# Shaping a minibinder for a Pseudomonas DUF600 protein

The target is a DUF600 domain-containing protein from Pseudomonas.

Target sequence: MQENLPPQEQVYTLIGQFLIDTVPDDFIEAWIKTEMIEDVWSISIFYKKPQGSYGYINKNIEELEEHFQTLRRIYKKDTNSPWTTATFHLSKDLKMSLDLGYEDISDFGLSSERRETWIKHNLGETPQIDWY

Starting minibinder: MTLEELYEELIELIEDFLEAGDEGFDEKLEEINEKIEEVMEKREEDNSSRPPVDLIDPSLSKEEIREKAETIASVLKAVLKDPVPTYIRVR

Here is the predicted structure of the unmutated complex.
Amino acid sequence: MQENLPPQEQVYTLIGQFLIDTVPDDFIEAWIKTEMIEDVWSISIFYKKPQGSYGYINKNIEELEEHFQTLRRIYKKDTNSPWTTATFHLSKDLKMSLDLGYEDISDFGLSSERRETWIKHNLGETPQIDWY
Amino acid sequence: MTLEELYEELIELIEDFLEAGDEGFDEKLEEINEKIEEVMEKREEDNSSRPPVDLIDPSLSKEEIREKAETIASVLKAVLKDPVPTYIRVR
């Protein structure tokens, strides 16, 4: 084994620090939604605003790609069955958590339906999201 | 020409490429990669949140090249139908 991988906790810290540096200072809590297979990945940031609506960030986040790829390699090495979805959550008291999934994400025509399901589970039934 | 129109042209080139089998393989792949460069230039000019598209490595096997092209077209078709601008990358 010639690949050196950092400790998993170090990768969580890098992801959390990036998220803190990226969302507005007054955020309440934040999420990173990731879907990832060998050749295709999708990453989105959602954050809760003090007013109760949600912000959305999908630009200038290429650094997250590196971190989640590293994390996925760690899991692939350890379990021989890498995750395909990840939700990284940063709570208002800056606690980090990671939820992983293994569903088939290869049908890209269903990506908007998967996002709506994710939104309902994580943000609520009808959240107000400022997409632009 | 809009970025979305360039995506549509790229999808058409890929579909032609996949239908042609081995006929004109190298020339059609070069056309695809030239269109990808146009897409990336326009994306940069627009400072767009639309997906980047990586060039297809011509040193890959023909099967691998076809698979990457098919994946690019499939992703771009999905992106064009989605009302939400998403960050998706194909490598």
């Amino acid at each position: 084994m010639q690949e050196n991988l950092p400790p998993q906790e170090q990768v969580y810290t890098l992801i959390g620090q990036f998220l803190i540096d990226t969302v507005p200072d007054d955020f309440i809590e934040a999420w990173i939604k990731t879907e990832m297979i060998e050749d295709v990945w999708s990453i989105s940031i959602f954050y809760k605003k003090p007013q109760g609506s949600y912000g959305y960030i999908n630009k200038n986040i290429e650094e997250l790609e590196e971190h989640f790829q590293t994390l996925r390699r760690i899991y692939k090495k350890d379990t021989n069955s890498p995750w395909t979805t990840a939700t990284f959550h940063l709570s208002k008291d800056l606690k980090m958590s990671l939820d992983l999934g293994y569903e088939d994400i290869s049908d890209f025509g269903l990506s908007s339906e998967r996002r709506e399901t994710w939104i309902k589970h994580n943000l609520g039934e009808t959240p107000q999201i400022d997409w632009y | 020409m809009t970025l979305e129109e360039l995506y549509e042209e790229l999808i058409e080139l890929i579909e032609d490429f996949l239908e042609a089998g081995d006929e004109g393989f190298d020339e059609k792949l070069e056309e695809i990669n030239e269109k990808i460069e146009e897409v990336m230039e326009k994306r940069e000019e627009d400072n767009s949140s639309r997906p980047p598209v990586d060039l297809i490595d011509p040193s890959l096997s023909k099967e691998e090249i076809r698979e990457k092209a098919e994946t690019i077209a499939s992703v771009l078709k999905a992106v064009l139908k989605d009302p939400v601008p998403t960050y998706i990358r194909v490598r």

Every structure described here is a model of the two proteins together, and every binding outcome is a prediction from those models, not a measurement.

## The binder's strand and the loop leading into it

The first variant combines p.Ala78Ser, p.Thr86Lys and p.Arg89Lys. Ala78, in the binder's third helix, rests on target Phe108, while loop residue Thr86 only grazes the target. Arg89, on the binder's strand, pairs backbones with target Trp41, lies against it and forms a salt bridge with target Glu65.

The predicted effect is strongly negative, and the starting design remains the running best. No reliable bound arrangement emerges, so contacts cannot show which substitution does the damage.

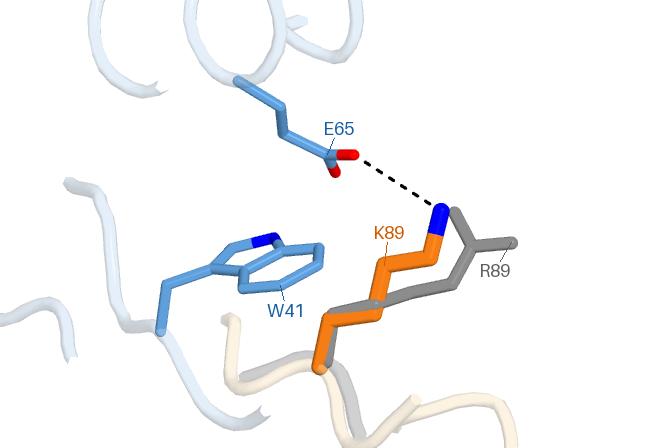
The p.Arg89Lys substitution, with the old side chain in gray, the new one in orange and target Trp41 and Glu65 in blue. Here and below, any dashes link polar atoms that lie close in one sampled model; the text follows the consensus of the predictions, so the two can differ.

Next come p.Ala78Asp and p.Asp82Asn, changing the alanine on target Phe108 and a loop aspartate that pairs with target Arg115. Predicted affinity is essentially unchanged, and neither is kept. Binder Asp78 now meets target Gly109 and Ser112, and both new residues hydrogen-bond to that serine. These polar contacts may roughly repay the lost packing and salt bridge.

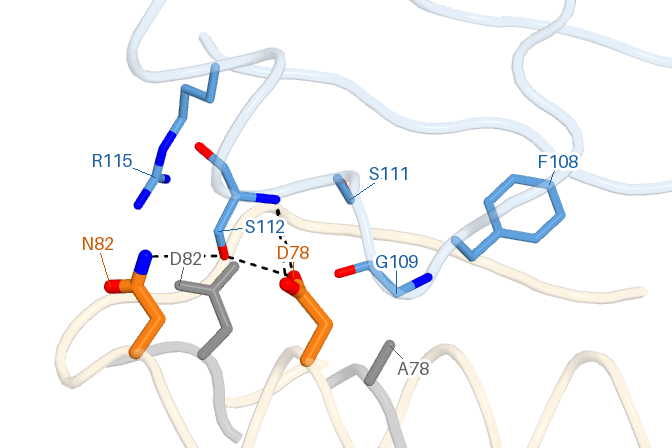
The p.Ala78Asp and p.Asp82Asn substitutions beside target Phe108, Gly109, Ser112 and Arg115.

Another variant joins p.Asp82His, p.Tyr87Ile and p.Arg89Met. Besides the binder's salt bridges to target Arg115 and Glu65, this involves Tyr87, a strand residue that pairs backbones with target Ile43, nestles against Ile43 and Ile61, and hydrogen-bonds to Ser42 and Glu65 of the target. The result is a far poorer predicted binder with no dependable placement. Removing several polar anchors together may be more than the interface can absorb.

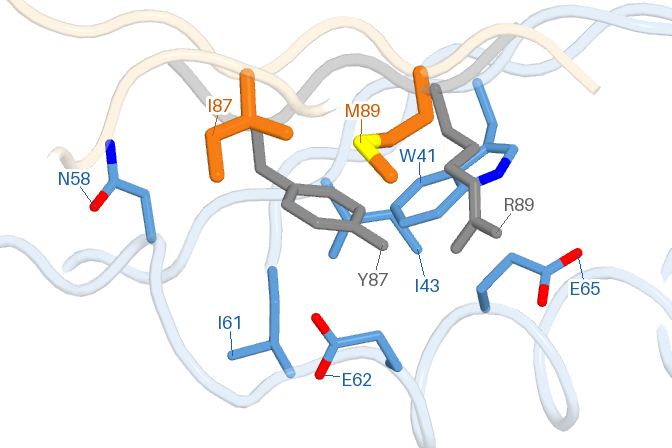
The p.Tyr87Ile and p.Arg89Met substitutions with target Trp41, Ile43, Ile61 and Glu65.

With p.Ile72Val and p.Val84Ile, one side chain loses a carbon and another gains one. Binder Ile72, in the third helix, has no lasting target contact, while loop residue Val84 sits among target Tyr56, Arg115 and Trp131.

Predicted affinity increases, making this the running best. Ile84 keeps the same neighbors and plausibly fills the space between them better, although Val72 could contribute indirectly. Elsewhere, binder Ser74 reaches target Phe108, and binder Arg89 loses its salt bridge.

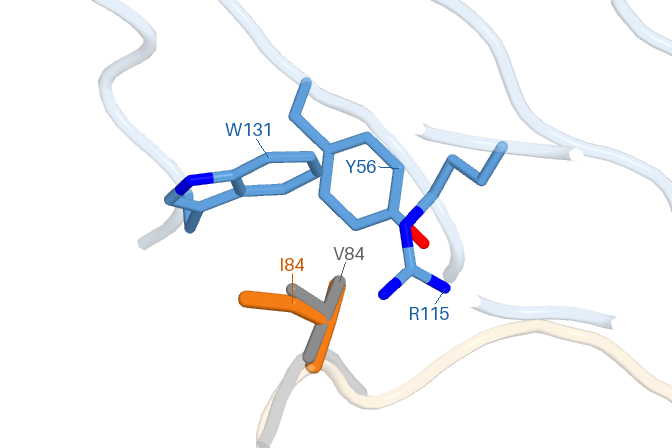
The p.Val84Ile substitution among target Tyr56, Arg115 and Trp131.

On that background come p.Val75Glu, p.Ala78Gln and p.Tyr87Gln. The binder's two helix residues cover target Phe108, with Val75 also touching target Val40, and its tyrosine lies against target Ile43, Ile61 and Glu62. Predicted affinity decreases sharply, and the complex cannot be modeled with confidence. A likely reason is that polar groups are costly to strip of water and bury against nonpolar surfaces.

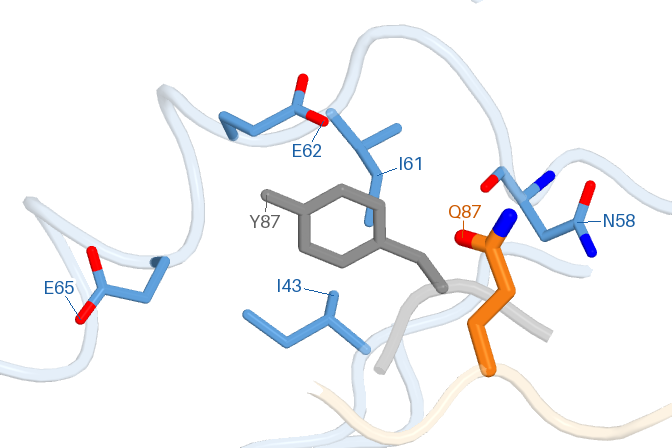
The p.Tyr87Gln substitution near target Ile43, Ile61, Glu62 and Glu65.

The next set is p.Ser49Asn, p.Tyr87Arg and p.Arg91His. Binder Ser49 touches target Lys59 from a separate loop. Tyr87 hydrogen-bonds to target Glu65, and the binder's terminal Arg91 forms a salt bridge with that same glutamate while contacting target Asp39 and Trp41.

The predicted effect is negative. Asn49 keeps its neighbor, and Arg87 gains salt bridges to target Glu62 and Glu65 but loses the backbone pairing with target Ile43. His91 gives up the terminal salt bridge. Extra charge pairs apparently do not make up for these losses.

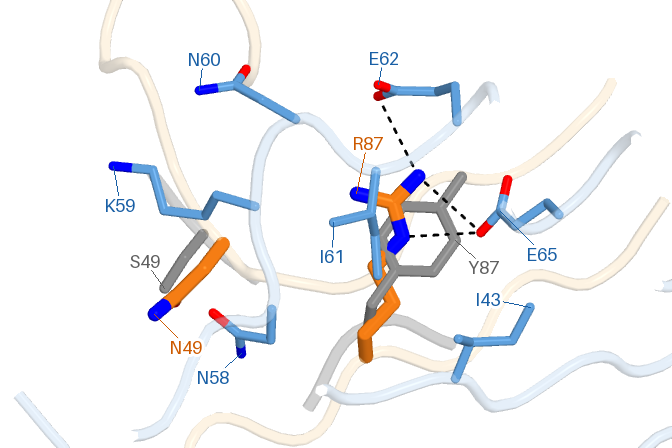
The p.Tyr87Arg and p.Ser49Asn substitutions with target Ile43, Lys59, Glu62 and Glu65.

At the binder's tip, p.Val90Arg and p.Arg91Glu replace a valine that brushes target Asp39 and Val40 and the arginine paired with target Glu65. This is a much poorer predicted binder, without a trustworthy docked structure. Placing a glutamate near the target's acidic residues may cause repulsion, though the bulky new arginine could also be responsible.

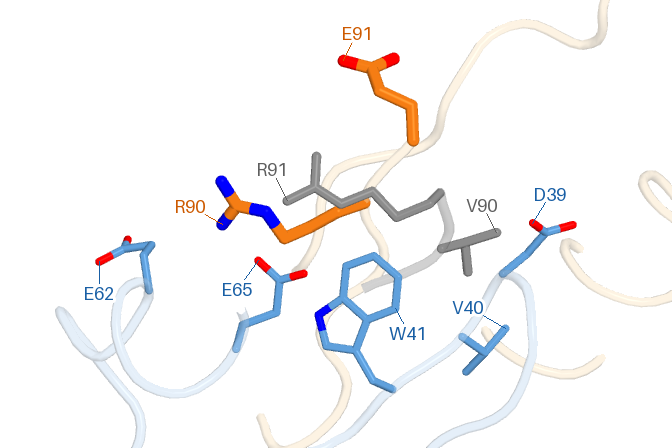
The p.Val90Arg and p.Arg91Glu substitutions beside target Asp39, Val40, Trp41 and Glu65.

Two phenylalanines enter the strand through p.Tyr87Phe and p.Arg89Phe. The old tyrosine hydrogen-bonds to target Glu65, and the old arginine lies on target Trp41. Predicted affinity decreases. Both positions keep their backbone pairing, but Phe87 lacks the hydroxyl for that hydrogen bond and no longer presses against target Ile43. The hydroxyl may therefore matter, although the arginine's removal clouds the comparison.

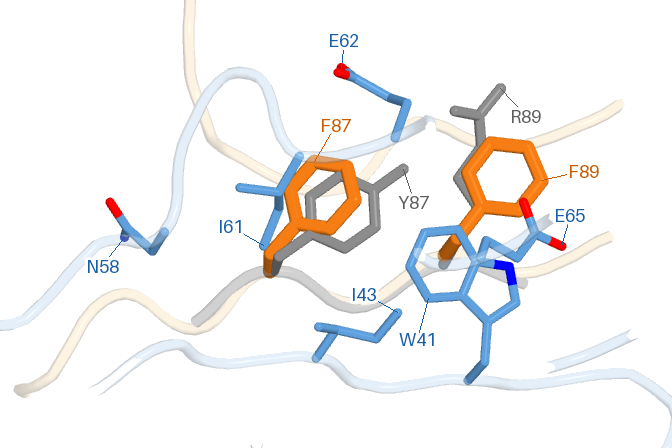
The p.Tyr87Phe and p.Arg89Phe substitutions with target Trp41, Ile43, Ile61 and Glu65.

## The target's Lys59 loop and strand edge

Here p.Arg89Phe is paired with p.Ser49Ala, changing the binder residues that lean on target Trp41 and Lys59, respectively. The variant is a poorer predicted binder. Ala49 touches target Asn58 and Lys59, and Phe89 touches target Trp41 and Glu65, so lost contacts do not explain it. Perhaps a positive charge suits this acidic neighborhood even without a steady salt bridge.

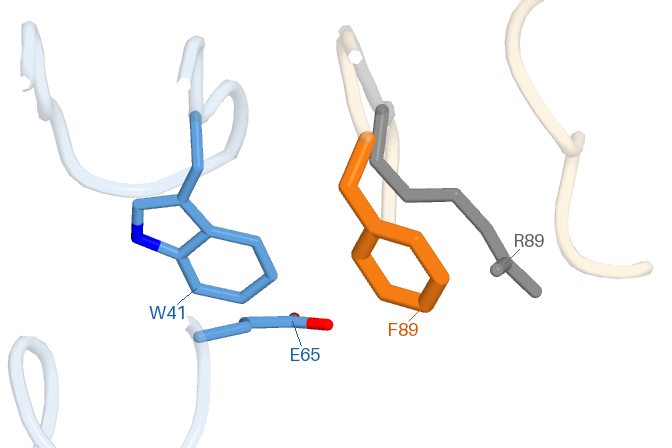
The p.Arg89Phe substitution next to target Trp41 and Glu65.

Within one binder loop, p.Ser49Glu alters the serine beside target Lys59, and p.Pro52Ala replaces a proline with no regular target contact. The predicted effect is positive, and both join the running best. Glu49 lies against target Asn58 and Lys59 and forms a salt bridge with the lysine. Bridges also return from binder Lys68 to target Asp39 and from binder Arg89 to target Glu65. The gain could come from charge pairing, a less constrained loop, or both.

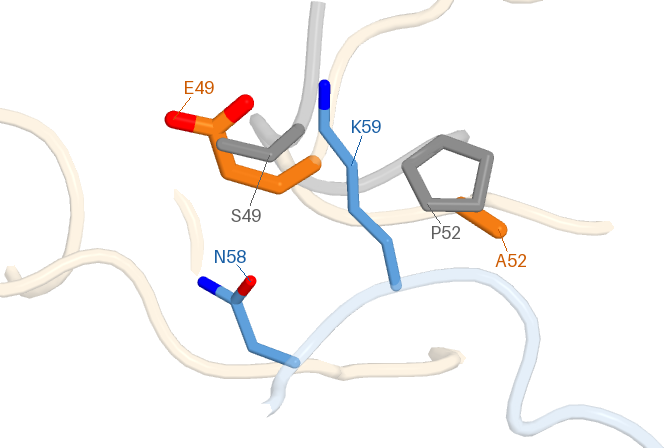
The p.Ser49Glu and p.Pro52Ala substitutions with target Asn58 and Lys59.

Now p.Thr86Ser accompanies p.Arg89Phe. In the running best, Thr86 hydrogen-bonds to target Tyr56, and Arg89 engages both Trp41 and Glu65 of the target. Predicted affinity decreases steeply. Ser86 preserves its hydrogen bond and Phe89 stays on the tryptophan, but the salt bridge to the glutamate disappears. That loss is a plausible cause, though the threonine's missing methyl group may count too.

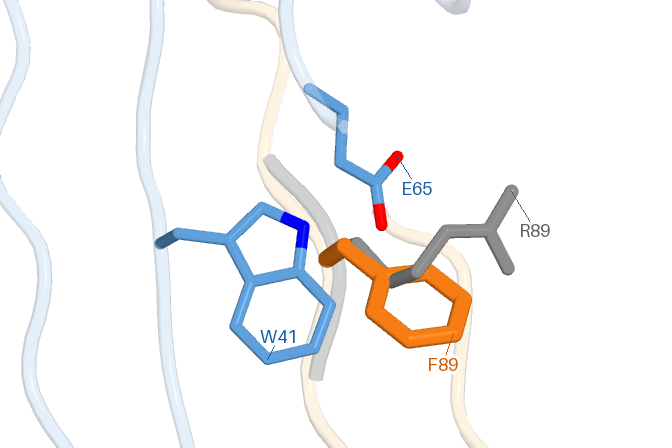
Target Trp41 and Glu65 around the p.Arg89Phe substitution.

The pair p.Lys68Met and p.Val90Met replaces the helix lysine that bridges to target Asp39 and the strand valine that skims target Asp39 and Val40. The predicted effect is strongly negative. Met68 still touches the aspartate but cannot balance its charge, while Met90 settles on target Val40. Binder Asn47 and Glu49 also lose contacts with the target's Lys59 loop, suggesting a wider shift in how the binder sits.

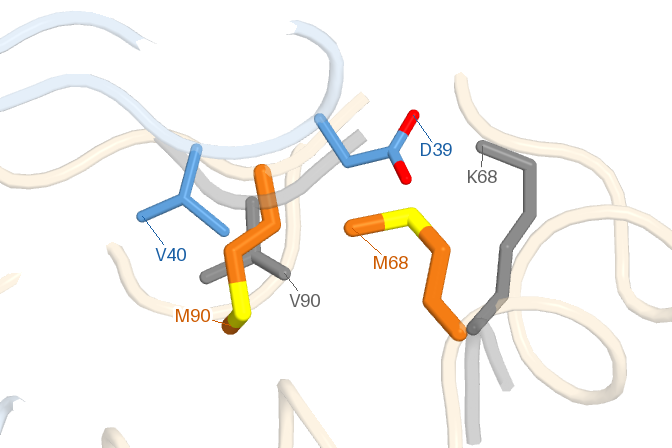
The p.Lys68Met and p.Val90Met substitutions beside target Asp39 and Val40.

## Around target Arg115 and along the strand

A variant carrying p.Asp82Leu, p.Ile84Gln and p.Ile88Leu changes the aspartate paired with target Arg115, the isoleucine among target Tyr56, Arg115 and Trp131, and a strand isoleucine on target Ser42. It is a far poorer predicted binder, and no convincing complex forms in the model. A polar glutamine may fit badly between the target's aromatic rings, but the substitutions cannot be separated.

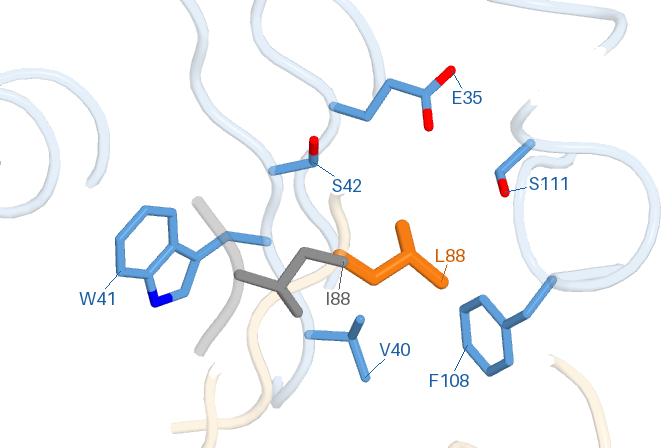
The p.Ile88Leu substitution with target Val40, Trp41, Ser42 and Phe108.

Next are p.Met1Gly, p.Glu49Ser and p.Asp82Gln. Binder Met1 has no persistent target contact, while Glu49 and Asp82 form salt bridges with target Lys59 and Arg115, respectively.

Predicted affinity increases, and all three carry forward in the running best. The restored Ser49 hydrogen-bonds to target Asn58, and Gln82 to target Ser111. Binder Ile84 adds a backbone hydrogen bond to target Arg115 and contact with target Tyr132, while binder Thr86 trades its bond to target Tyr56 for one to target Ser42. A better-seated loop may outweigh the lost salt bridges.

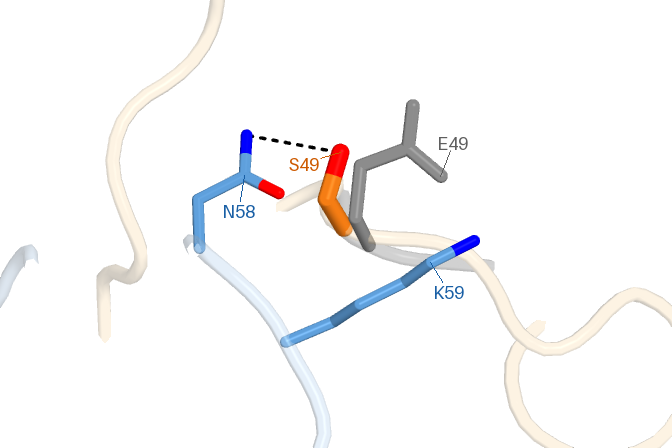
The p.Glu49Ser substitution beside target Asn58 and Lys59.

The substitutions p.Ile84Thr and p.Arg89Ile change the isoleucine tucked against target Tyr56, Arg115, Trp131 and Tyr132, along with the arginine spanning target Trp41 and Glu65. Predicted affinity decreases greatly. Thr84 hydrogen-bonds to target Arg115 but leaves the aromatic cluster. Ile89 keeps its backbone pairing but loses both the salt bridge and the packing against the tryptophan. Both side chains are probably too short for their jobs.

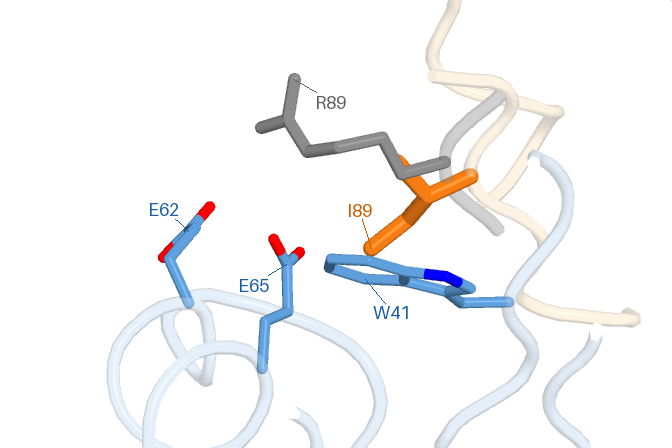
The p.Arg89Ile substitution with target Trp41, Glu62 and Glu65.

With p.Pro85Leu and p.Arg91Met, the changes fall on a proline whose backbone hydrogen-bonds to target Tyr56 and Asn58, and on the terminal arginine resting against target Asp39 and Trp41. The predicted effect is negative. Both replacements retain those contacts, but binder Thr86 loses its hydrogen bonds to target Ser42 and Ile43. Proline's rigidity may help position its neighbor, and the lost terminal charge could also matter.

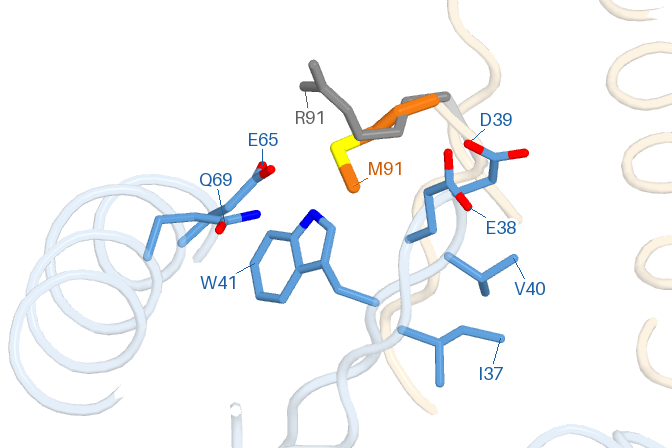
The p.Arg91Met substitution near target Asp39, Trp41 and Glu65.

## Binder Thr86 and the helices

Another variant pairs p.Ser49Gln with p.Thr86Arg. Binder Ser49 contacts target Asn58 and Lys59, and Thr86 hydrogen-bonds to target Ser42 and the backbone of target Ile43. A much poorer predicted binder results. Gln49 keeps the serine's contacts, whereas Arg86 turns toward target Ser111 and comes close to target Arg115. Repulsion between the arginines, together with the loss of the threonine's bonds, is the likeliest explanation.

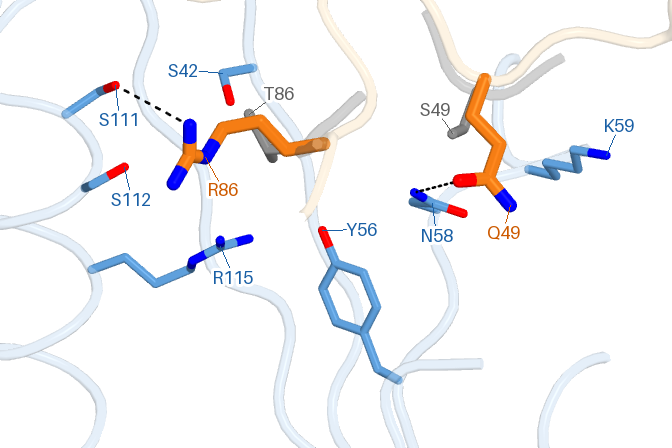
The p.Thr86Arg and p.Ser49Gln substitutions with target Ser42, Asn58, Lys59, Ser111 and Arg115.

In the binder's second and third helices, p.Arg43Glu and p.Ala78Glu replace an arginine that only just reaches target Glu62 and the alanine on target Phe108. The predicted effect is strongly negative. Glu43 finds no stable partner, while Glu78 touches target Phe108 and Gly109 and hydrogen-bonds to target Ser112. Binder Thr86 loses its bond to target Ser42. Since an earlier variant tolerates Asp78, glutamate's extra length or the charge reversal near target Glu62 seems more suspect than acidity at position 78 alone.

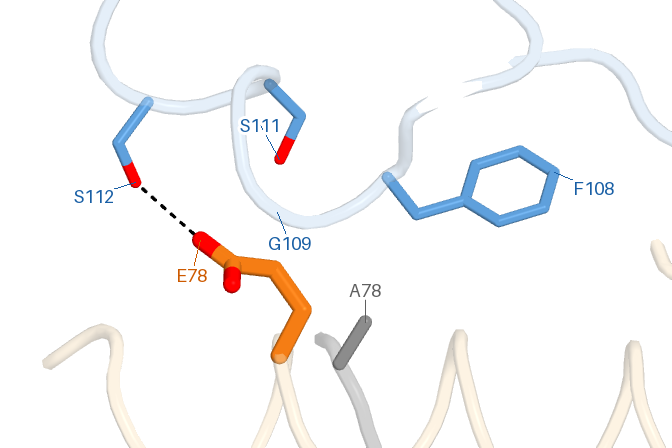
The p.Ala78Glu substitution beside target Phe108, Gly109 and Ser112.

The combination of p.Arg43Gln and p.Thr86Lys neutralizes the arginine near target Glu62 and replaces the threonine bonded to target Ser42 and Ile43. Predicted affinity decreases sharply, leaving no reliable structure to inspect. Lys86 could suffer from crowding and from repulsion by target Arg115, as Arg86 seems to, although losing binder Arg43 may contribute.

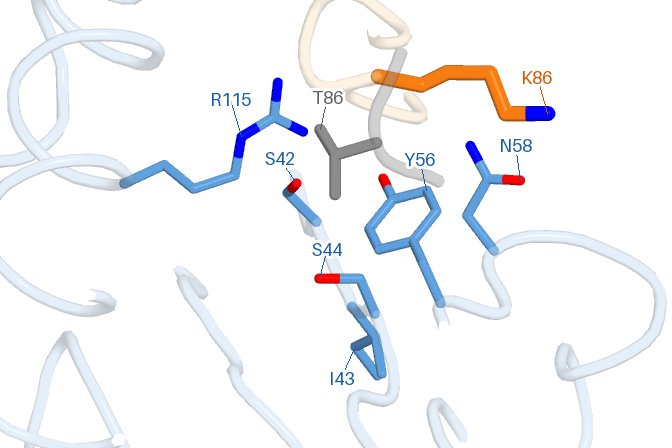
The p.Thr86Lys substitution with target Ser42, Ile43, Tyr56 and Arg115.

## The whole interface

The best design overall carries p.Met1Gly, p.Pro52Ala, p.Ile72Val, p.Asp82Gln and p.Val84Ile, with position 49 back at serine. It is a far better predicted binder than the start, and its interface is modeled with confidence.

Final sequence: GTLEELYEELIELIEDFLEAGDEGFDEKLEEINEKIEEVMEKREEDNSSRPAVDLIDPSLSKEEIREKAETVASVLKAVLKQPIPTYIRVR

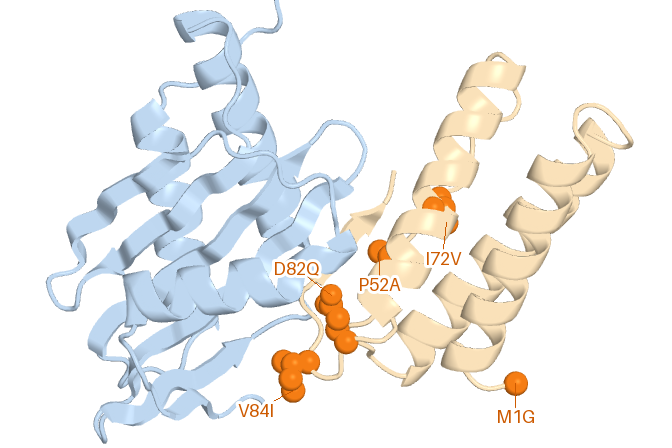
The final complex, with the target in pale blue, the binder in pale orange and side chains that differ from the start as orange spheres.

Because substitutions always arrive in groups, preferences at single positions are inferences. Above all, the predictions favor a binder strand that pairs its backbone with target Ile43, Trp41 and Asp39 through positions 87, 89 and 91. Tyrosine suits position 87, offering a ring for target Ile43 and Ile61 and a hydroxyl for target Glu65. Arginines at 89 and 91 can lie against target Trp41 while complementing an acidic surface, and binder Lys68 answers target Asp39.

In the binder's preceding loop, the predictions favor a hydrophobic isoleucine at 84 for the target's aromatic cluster, proline at 85 and a compact, hydrogen-bonding threonine at 86. Neutral polar side chains serve at 49 and 82, where salt bridges appear dispensable. Small nonpolar residues at 75 and 78 cover target Phe108.

The predictions argue against long positive side chains at binder position 86, polar ones at 84, replacing Tyr87, and removing the positive charge at 68, 89 or 91. Long polar residues facing target Phe108 also appear only in poorer predicted binders.